# Side-chain changes in a minibinder against an Actinomycetes CAP domain-containing protein

The target was a CAP domain-containing protein from Actinomycetes.

Target sequence: MSAAESELVDALNERRRAMGLVEVRLRSDETQQAGTCAQKNLVNKTLSHCGHEVLFKGRSGSTPAQIMTVWFNSPLHRQALTYANSRNAGPAIAIDDDGTLVAALAIDY

Starting binder sequence: MTEAEEKAYAKLEKILRDPKLTNDQKADKIIDVLEGLSKEEKIKVLSDVISYLIPVEDNEEQRKKALKILNSKDPKEALKKAMN

A model of the two together, with the target as the first chain:
């Protein structure tokens, strides 16, 4: 797990704490789902859901904080990340040689 | 966010999370939710739906896709095609 991927979950948990929600913990199931989904979308030049996750596509300079801000400015992405019963999440950030970044955050609900 | 938008997002959450709905059924219900919104609100809310279900590279492409669907002769069919 990269530092950027850890920062993505940290950024989510900062927002969940501020809303009075229980922090999510890393779980291998969600991390594997996110990794597979990010890599698939990067390679196929698509942006399609693989399961229950939020997705972001942008440039390699995108930071975890910027990605989280984009998601929280979208009511639907924010809703997916702020279910009260969520306990587990898994992040992934994939970058290709063209400078394309795909981020995924899988989360239970 | 307007009160109308808030009500729309609450309905959309239930539609999008419902495991019993097919994508075609979701598309129909999504367009029905939009009927109560202003033109500006329809564009904003549908752009958000598109960013969630059919993610594209950036917000401008999301807005363009939303406008294309809303301006089509049959918005329900256009959204169904976009959702595959």
């Amino acid at each position: 797990m990269s530092a950027a991927e850890s920062e993505l979950v940290d950024a989510l948990n900062e927002r969940r704490r501020a809303m009075g929600l229980v922090e999510v913990r890393l779980r291998s199931d969600e991390t594997q789902q996110a990794g597979t989904c990010a890599q698939k979308n990067l390679v196929n030049k698509t942006l399609s859901h693989c399961g229950h996750e939020v997705l972001f596509k942008g440039r390699s300079g995108s930071t975890p904080a910027q990605i989280m801000t984009v998601w929280f400015n979208s009511p639907l992405h924010r809703q997916a990340l702020t279910y009260a019963n969520s306990r587990n999440a898994g992040p992934a950030i994939a970058i290709d040689d063209d400078g394309t970044l795909v981020a995924a955050l899988a989360i239970d609900y | 966010m307007t009160e109308a938008e808030e009500k729309a997002y609450a309905k959309l959450e239930k539609i999008l999370r419902d495991p019993k709905l097919t994508n075609d059924q979701k598309a129909d219900k999504i367009i029905d939710v939009l009927e109560g919104l202003s033109k500006e609100e329809k564009i904003k809310v549908l752009s958000d739906v598109i960013s969630y279900l059919i993610p594209v590279e950036d917000n401008e492409e999301q807005r363009k896709k939303a406008l294309k669907i809303l301006n089509s002769k049959d918005p329900k069919e256009a959204l169904k095609k976009a959702m595959n």

Every structure and binding effect described here was predicted by computation, and none was measured.

## Step 1: S51T

Ser51, in the binder's third helix, only grazed the target's Ser74 and His77. Changing it to threonine was predicted to be damaging, so the starting design remained the running best. The variant could not be placed reliably on the target, leaving no contacts to explain the result. Threonine branches close to the backbone, which may have suited this helical site poorly.

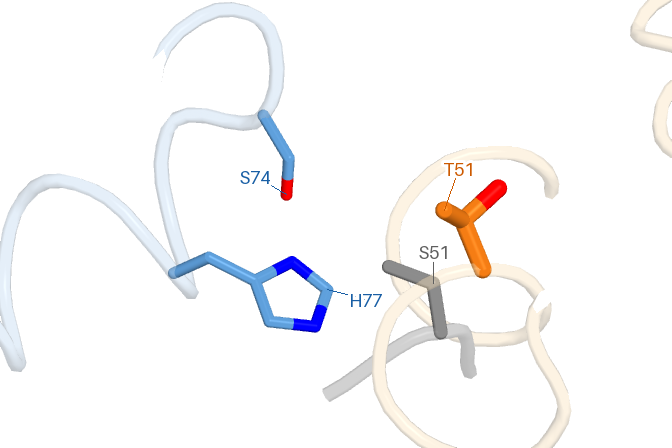
S51T beside the target's Ser74 and His77, with the old side chain in gray, the new one in orange and target residues in blue. Only one of the repeated predictions is pictured each time, with dashes for its possible hydrogen bonds; the discussion ignores those that don't recur across predictions.

## Step 2: R17E

Arg17, in the binder's first helix, hydrogen-bonded to the target's Tyr83 and lay against both Tyr83 and Tyr109. Glutamate was predicted to be tolerated, without a gain, and was not kept. It still touched Tyr83 and formed a hydrogen bond to the target's His52. One polar contact may have compensated for another despite the reversed charge.

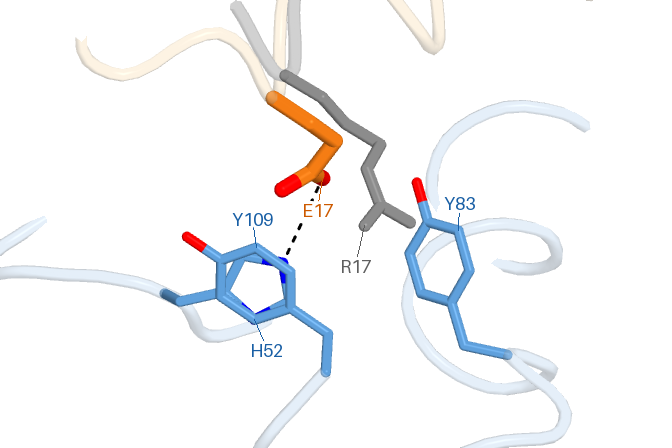
R17E with the target's His52, Tyr83 and Tyr109.

## Step 3: Y52L

The binder's Tyr52, in the third helix, rested against the target's Leu76 and His77 and made a backbone hydrogen bond with His49. Leucine in its place was expected to hurt, and tyrosine stayed. No dependable bound arrangement emerged, so the cause was uncertain, though a smaller aliphatic group may have covered this surface less well than the ring.

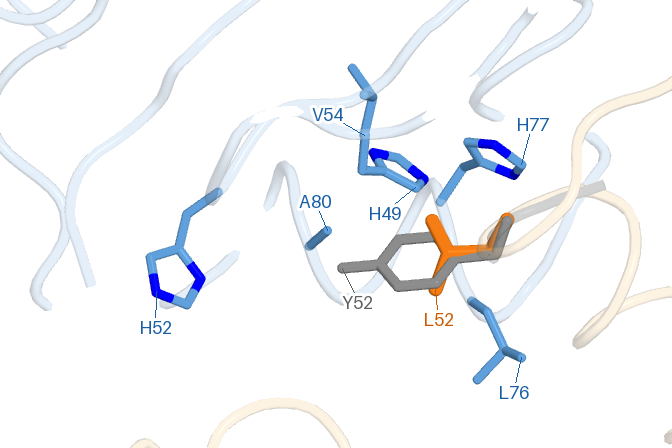
Y52L among target residues including His49, Leu76 and His77.

## Step 4: E57V

Glu57 sat in a binder loop, just within reach of the target's Lys57 and Arg59. Replacing it with valine was predicted to be harmless but no improvement, and the running best stood. Valine had no consistent contact with the target. The glutamate had probably contributed little, even with opposite charges nearby.

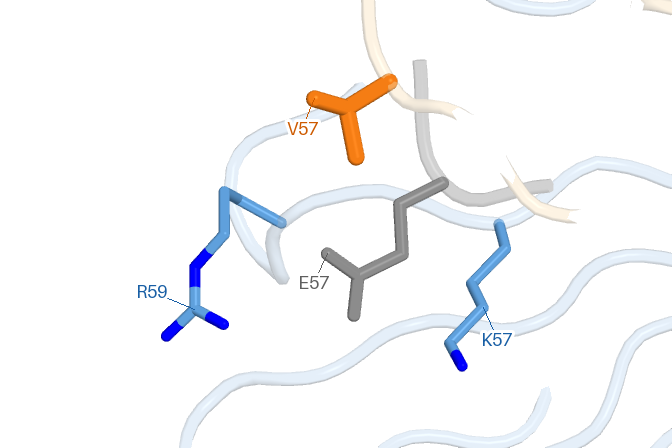
E57V near the target's Lys57 and Arg59.

## Step 5: Y9K

From the binder's first helix, Tyr9 leaned on the target's Pro75 and Leu76. The change to lysine was computed to be strongly unfavorable and was dropped. The modelled complex was too uncertain for its contacts to be read. A flexible, charged chain was plausibly a poor substitute for a broad ring against these nonpolar residues.

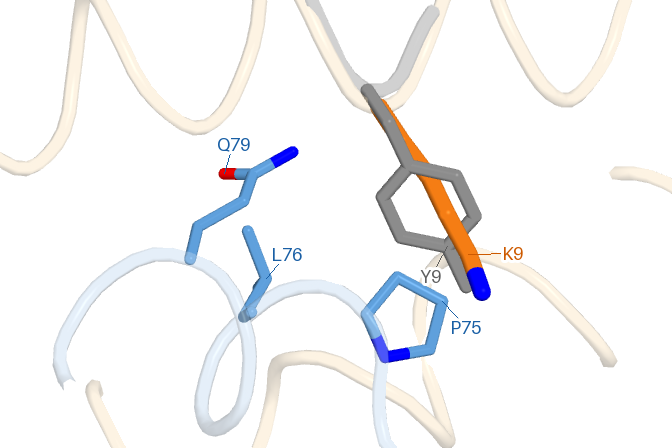
Y9K, overlaid on the earlier design's pose, with the target's Pro75, Leu76 and Gln79.

## Step 6: S51F

This step put phenylalanine in place of the binder's Ser51, which had only brushed the target's Ser74 and His77. The change was predicted to be highly advantageous, and the variant became the running best.

Phe51 packed against both residues and reached the target's Val70 as well. Elsewhere, the binder's Arg17 traded packing on the target's Tyr83 for contact with His52. The ring probably filled space that serine had left empty and that threonine was too short to occupy.

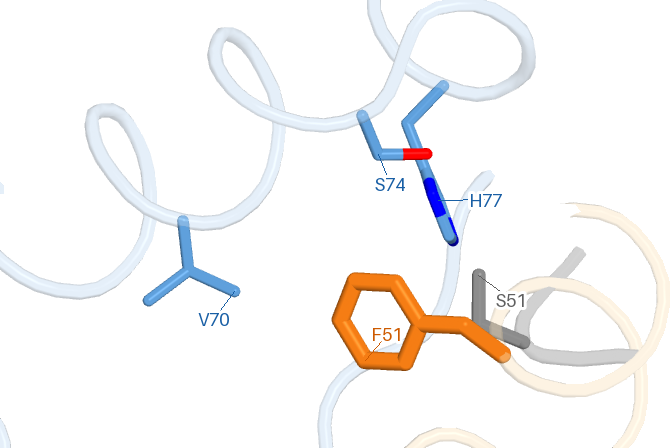
S51F with the target's Val70, Ser74 and His77.

## Step 7: P55I

In the running best, Pro55 lay in the loop after the binder's third helix, touching the target's Leu47, Leu55 and Phe56. Isoleucine there was expected to help greatly and was carried forward with S51F.

Ile55 retained those partners and added the target's Ser48. Meanwhile, the binder's Glu13 and Arg17 lost hydrogen bonds to the target's Tyr83, and Arg17 left His52. A better fit to the largely hydrophobic patch, perhaps aided by releasing proline's backbone constraint, apparently outweighed those losses.

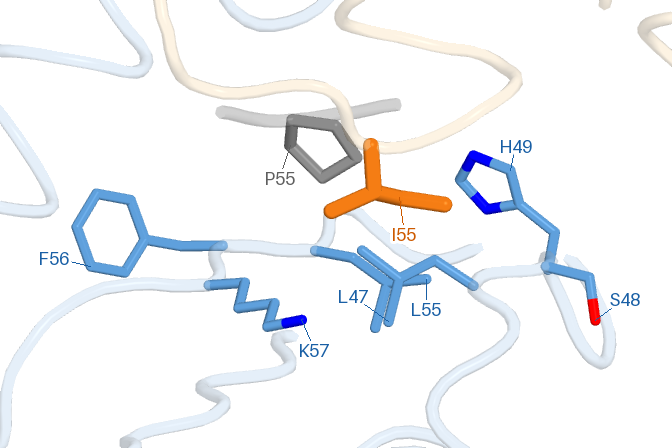
P55I among target residues including Leu47, Ser48, Leu55 and Phe56.

## Step 8: L53T

Leu53, in the binder's third helix, made only glancing contact with the target's His49. Threonine was predicted to be harmful here, so leucine was retained. Thr53 skimmed the target's Leu47 and His49, a difference too small to explain the outcome. Threonine's weaker preference for helices may have played a part.

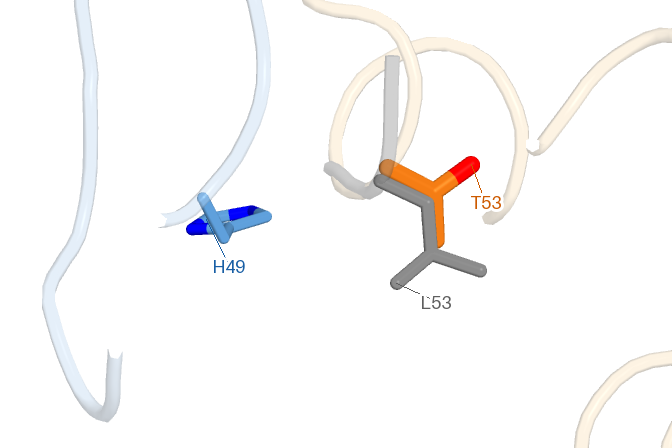
L53T beside the target's His49.

## Step 9: E13D+E57P

Two binder residues changed together. Glu13, in the first helix, had rested on the target's Gln79, while Glu57 in the loop had come to lie against the target's Lys57. The pair was computed to be favorable, and both changes joined the running best.

Asp13 kept the Gln79 contact and also packed against and hydrogen-bonded to the target's Tyr83. Pro57 only grazed Lys57. The shorter acid may have positioned its carboxylate better, and proline may have steadied the loop, but neither was tested alone, so the credit could not be divided.

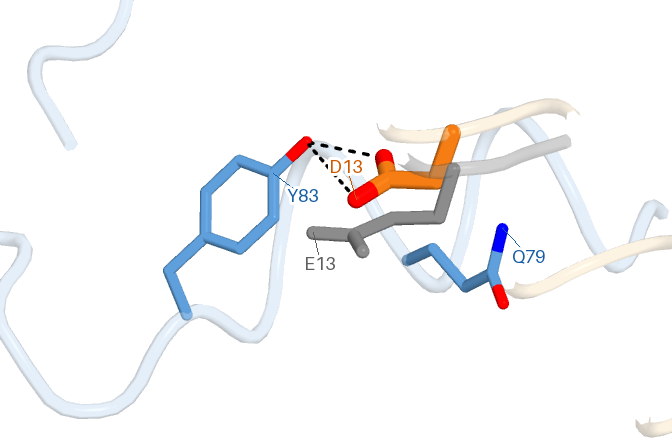
E13D with the target's Gln79 and Tyr83.

## Step 10: Y9E

The binder's Tyr9 now made a backbone hydrogen bond with the target's Gln79, besides covering Pro75 and Leu76. Glutamate in its place was predicted to be severely damaging and was not adopted.

Glu9 held on to Pro75 and the backbone bond but lost Leu76. The binder's Asp48 also shifted toward Pro75, giving up its hydrogen bonds to the target's Ser74 and the Leu76 backbone. This suggested that the ring both covered nonpolar surface and supported neighboring polar contacts.

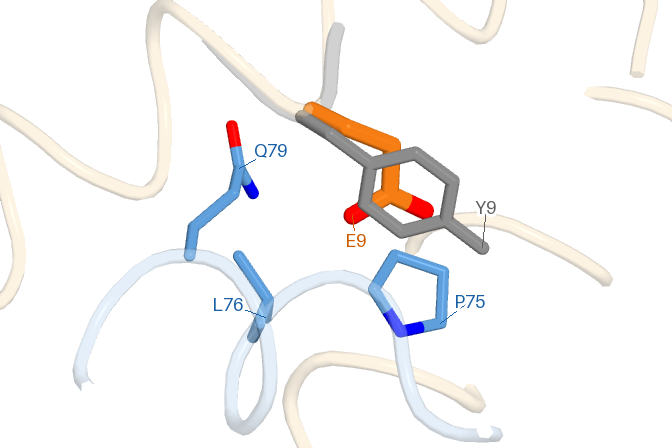
Y9E with the target's Pro75, Leu76 and Gln79.

## Step 11: D13Y

Tyrosine replaced the binder's Asp13, which had touched the target's Gln79 and Tyr83 and hydrogen-bonded to the latter. This was expected to hurt badly, and aspartate stayed.

Tyr13 lay against the target's Gln79 and Ala80 but no longer engaged Tyr83. Backbone hydrogen bonds also disappeared between binder Tyr9 and target Gln79, and between binder Arg17 and target Tyr109. The ring was probably too bulky to let the first helix sit as before.

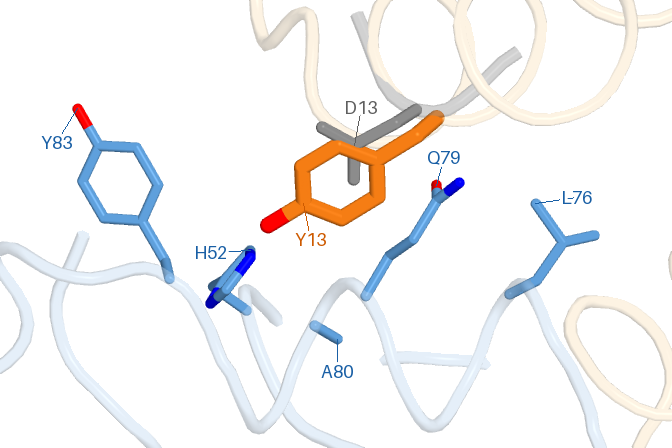
D13Y among target residues including Gln79, Ala80 and Tyr83.

## Step 12: L53T+I54N

At the end of the binder's third helix, Leu53 lightly touched the target's Leu47 and His49, and Ile54 brushed Leu47. Changing both was predicted to be tolerated, with no clear advantage, and neither change was kept.

Asn54 packed against Leu47 and hydrogen-bonded to its backbone, while Thr53 grazed His49. However, the binder's Ile55 lost the target's Leu47 and Ser48, and binder Arg17 lost its backbone bond with target Tyr109. Gains and losses may have cancelled. Asparagine might have offset the cost of L53T in step 8, although the running best had changed since then.

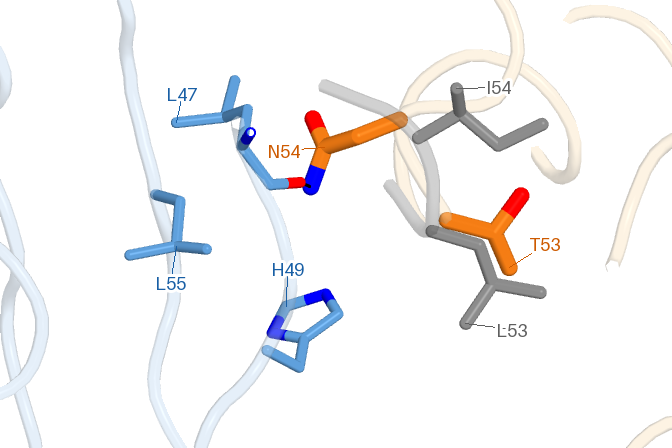
L53T+I54N with the target's Leu47, His49 and Leu55.

## Step 13: F51L

The binder's Phe51 spanned the target's Val70, Ser74 and His77. Exchanging it for leucine was computed to be very unfavorable, so the ring remained. Leu51 reached only His77, and the binder's Ile55 slipped off the target's Ser48. Taken with serine and threonine, this implied that the site needed the reach of a large side chain as well as hydrophobic character.

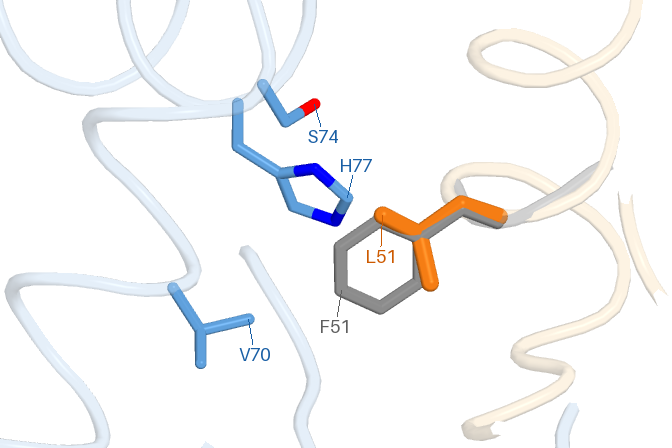
F51L with the target's Val70, Ser74 and His77.

## Step 14: Y52Q

In the running best, Tyr52 nestled against the target's His49, Leu76 and His77 and made a backbone hydrogen bond with His49. Glutamine was predicted to be very harmful and was set aside.

Gln52 preserved the backbone bond, still touched Leu76 and His77, and even added a hydrogen bond to His77. Yet it lost the packing on His49, binder Ile55 left target Phe56, and binder Arg17 lost its backbone bond with target Tyr109. As with leucine, the missing aromatic surface seemed the likeliest cause.

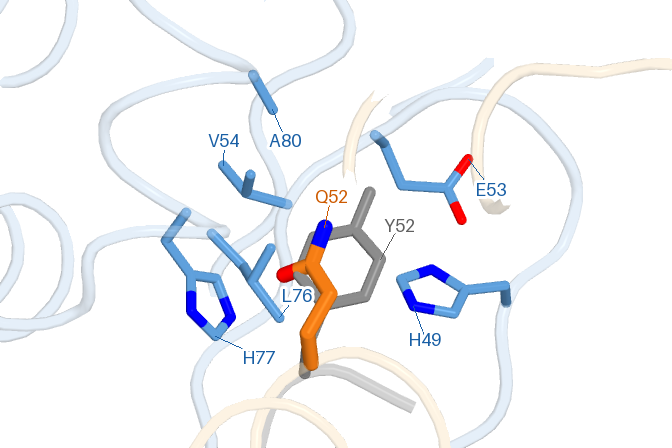
Y52Q among target residues including His49, Leu76 and His77.

## Step 15: I55M

The binder's Ile55 covered the target's Leu47, Ser48, Leu55 and Phe56. Methionine was expected neither to help nor to hurt, and isoleucine stayed. Met55 kept all those partners, reached the target's Asn41 and formed a hydrogen bond between its backbone and that of the target's Lys57. The cost of ordering a more flexible side chain may have balanced the added contacts.

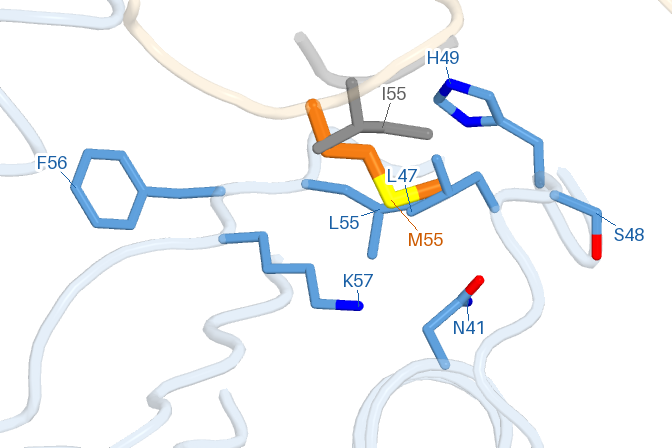
I55M among target residues including Asn41, Leu47, Leu55, Phe56 and Lys57.

## Step 16: Y9D

Aspartate took the place of the binder's Tyr9, which lay over the target's Pro75 and Leu76 and shared a backbone hydrogen bond with Gln79. The change was predicted to be highly damaging, leaving the running best as it was. No trustworthy placement on the target was found. Like lysine and glutamate, aspartate presumably brought charge to a surface better matched by a ring.

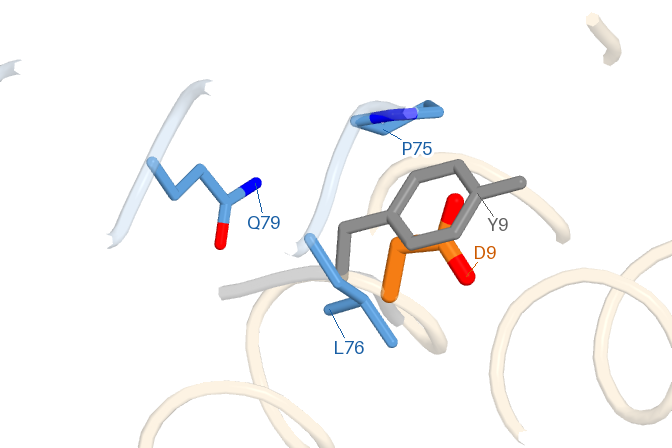
Y9D with the target's Pro75, Leu76 and Gln79.

## Step 17: D48M

Asp48, in the binder's third helix, sat against the target's Ser74 and Leu76, hydrogen-bonding to Ser74 and to the Leu76 backbone. Methionine there was computed to be markedly unfavorable and was discarded. Met48 touched only the target's Pro75 and made neither bond. The carboxylate had probably satisfied hydrogen-bond donors at the start of a target helix, a role that methionine could not fill.

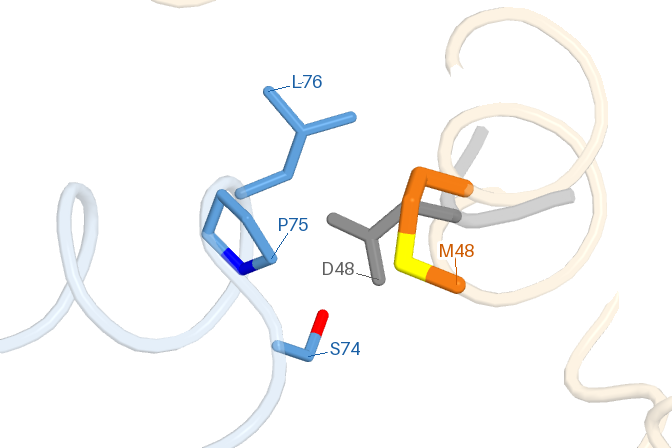
D48M with the target's Ser74, Pro75 and Leu76.

## Step 18: I54F

The binder's Ile54 had only marginal contact with the target's Leu47. Phenylalanine was predicted to be harmless but brought no benefit, so it was not carried forward. The ring likewise just brushed Leu47, suggesting that extra bulk at this position had little target surface to cover.

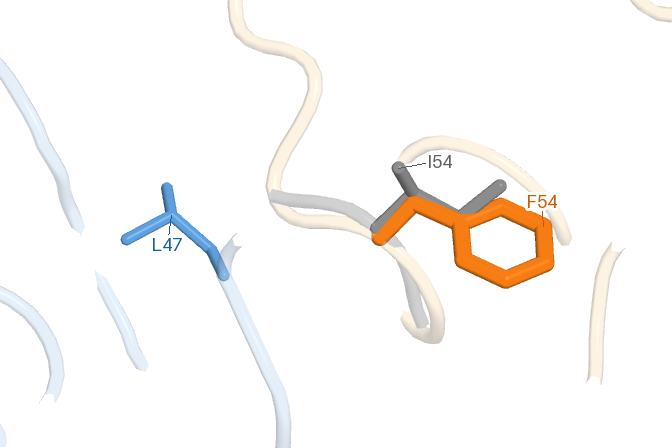
I54F beside the target's Leu47.

## The overall best design

The best design carried E13D+S51F+P55I+E57P, a combination predicted to be highly advantageous relative to the start. Its interface was modelled with confidence.

Final binder sequence: MTEAEEKAYAKLDKILRDPKLTNDQKADKIIDVLEGLSKEEKIKVLSDVIFYLIIVPDNEEQRKKALKILNSKDPKEALKKAMN

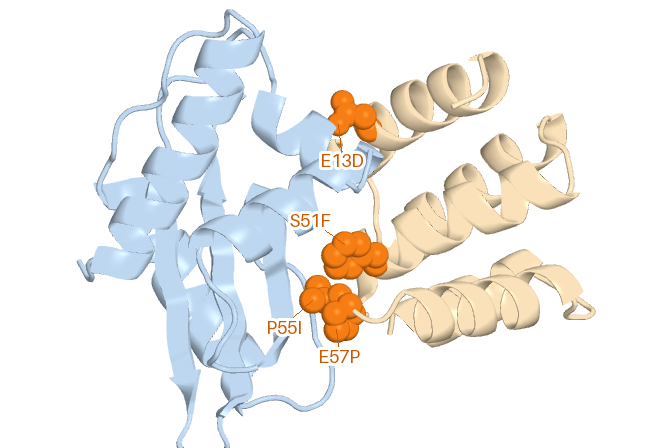
The whole final complex, with the target in pale blue, the binder in pale orange and the side chains that differ from the start as orange spheres.

## What this target wants from a binder

The predictions favored aromatic rings around the target's Ser74 to His77 stretch. The binder's Tyr9 covered Pro75 and Leu76, its Phe51 bridged Val70, Ser74 and His77, and its Tyr52 lay against His49, Leu76 and His77. A second target patch, formed by Leu47, Leu55 and Phe56, suited a sizeable hydrophobic side chain at binder position 55, either isoleucine or methionine.

Short acids were favored beside this packing. The binder's Asp48 bonded to the target's Ser74 and Leu76 backbone, and its Asp13 bonded to Tyr83, although the advantage over Glu13 was seen only together with Pro57. Binder positions 17, 54 and 57 appeared more permissive. The binder's Met1, Leu16 and Val49 also touched the target but were never varied.

The predictions argued against charge at binder position 9, smaller nonaromatic residues at 51 or 52, a bulky ring at 13, a nonpolar replacement at 48 and threonine alone at 53. Added bulk was favored where it found target surface to cover, and a new hydrogen bond did not make up for a lost ring.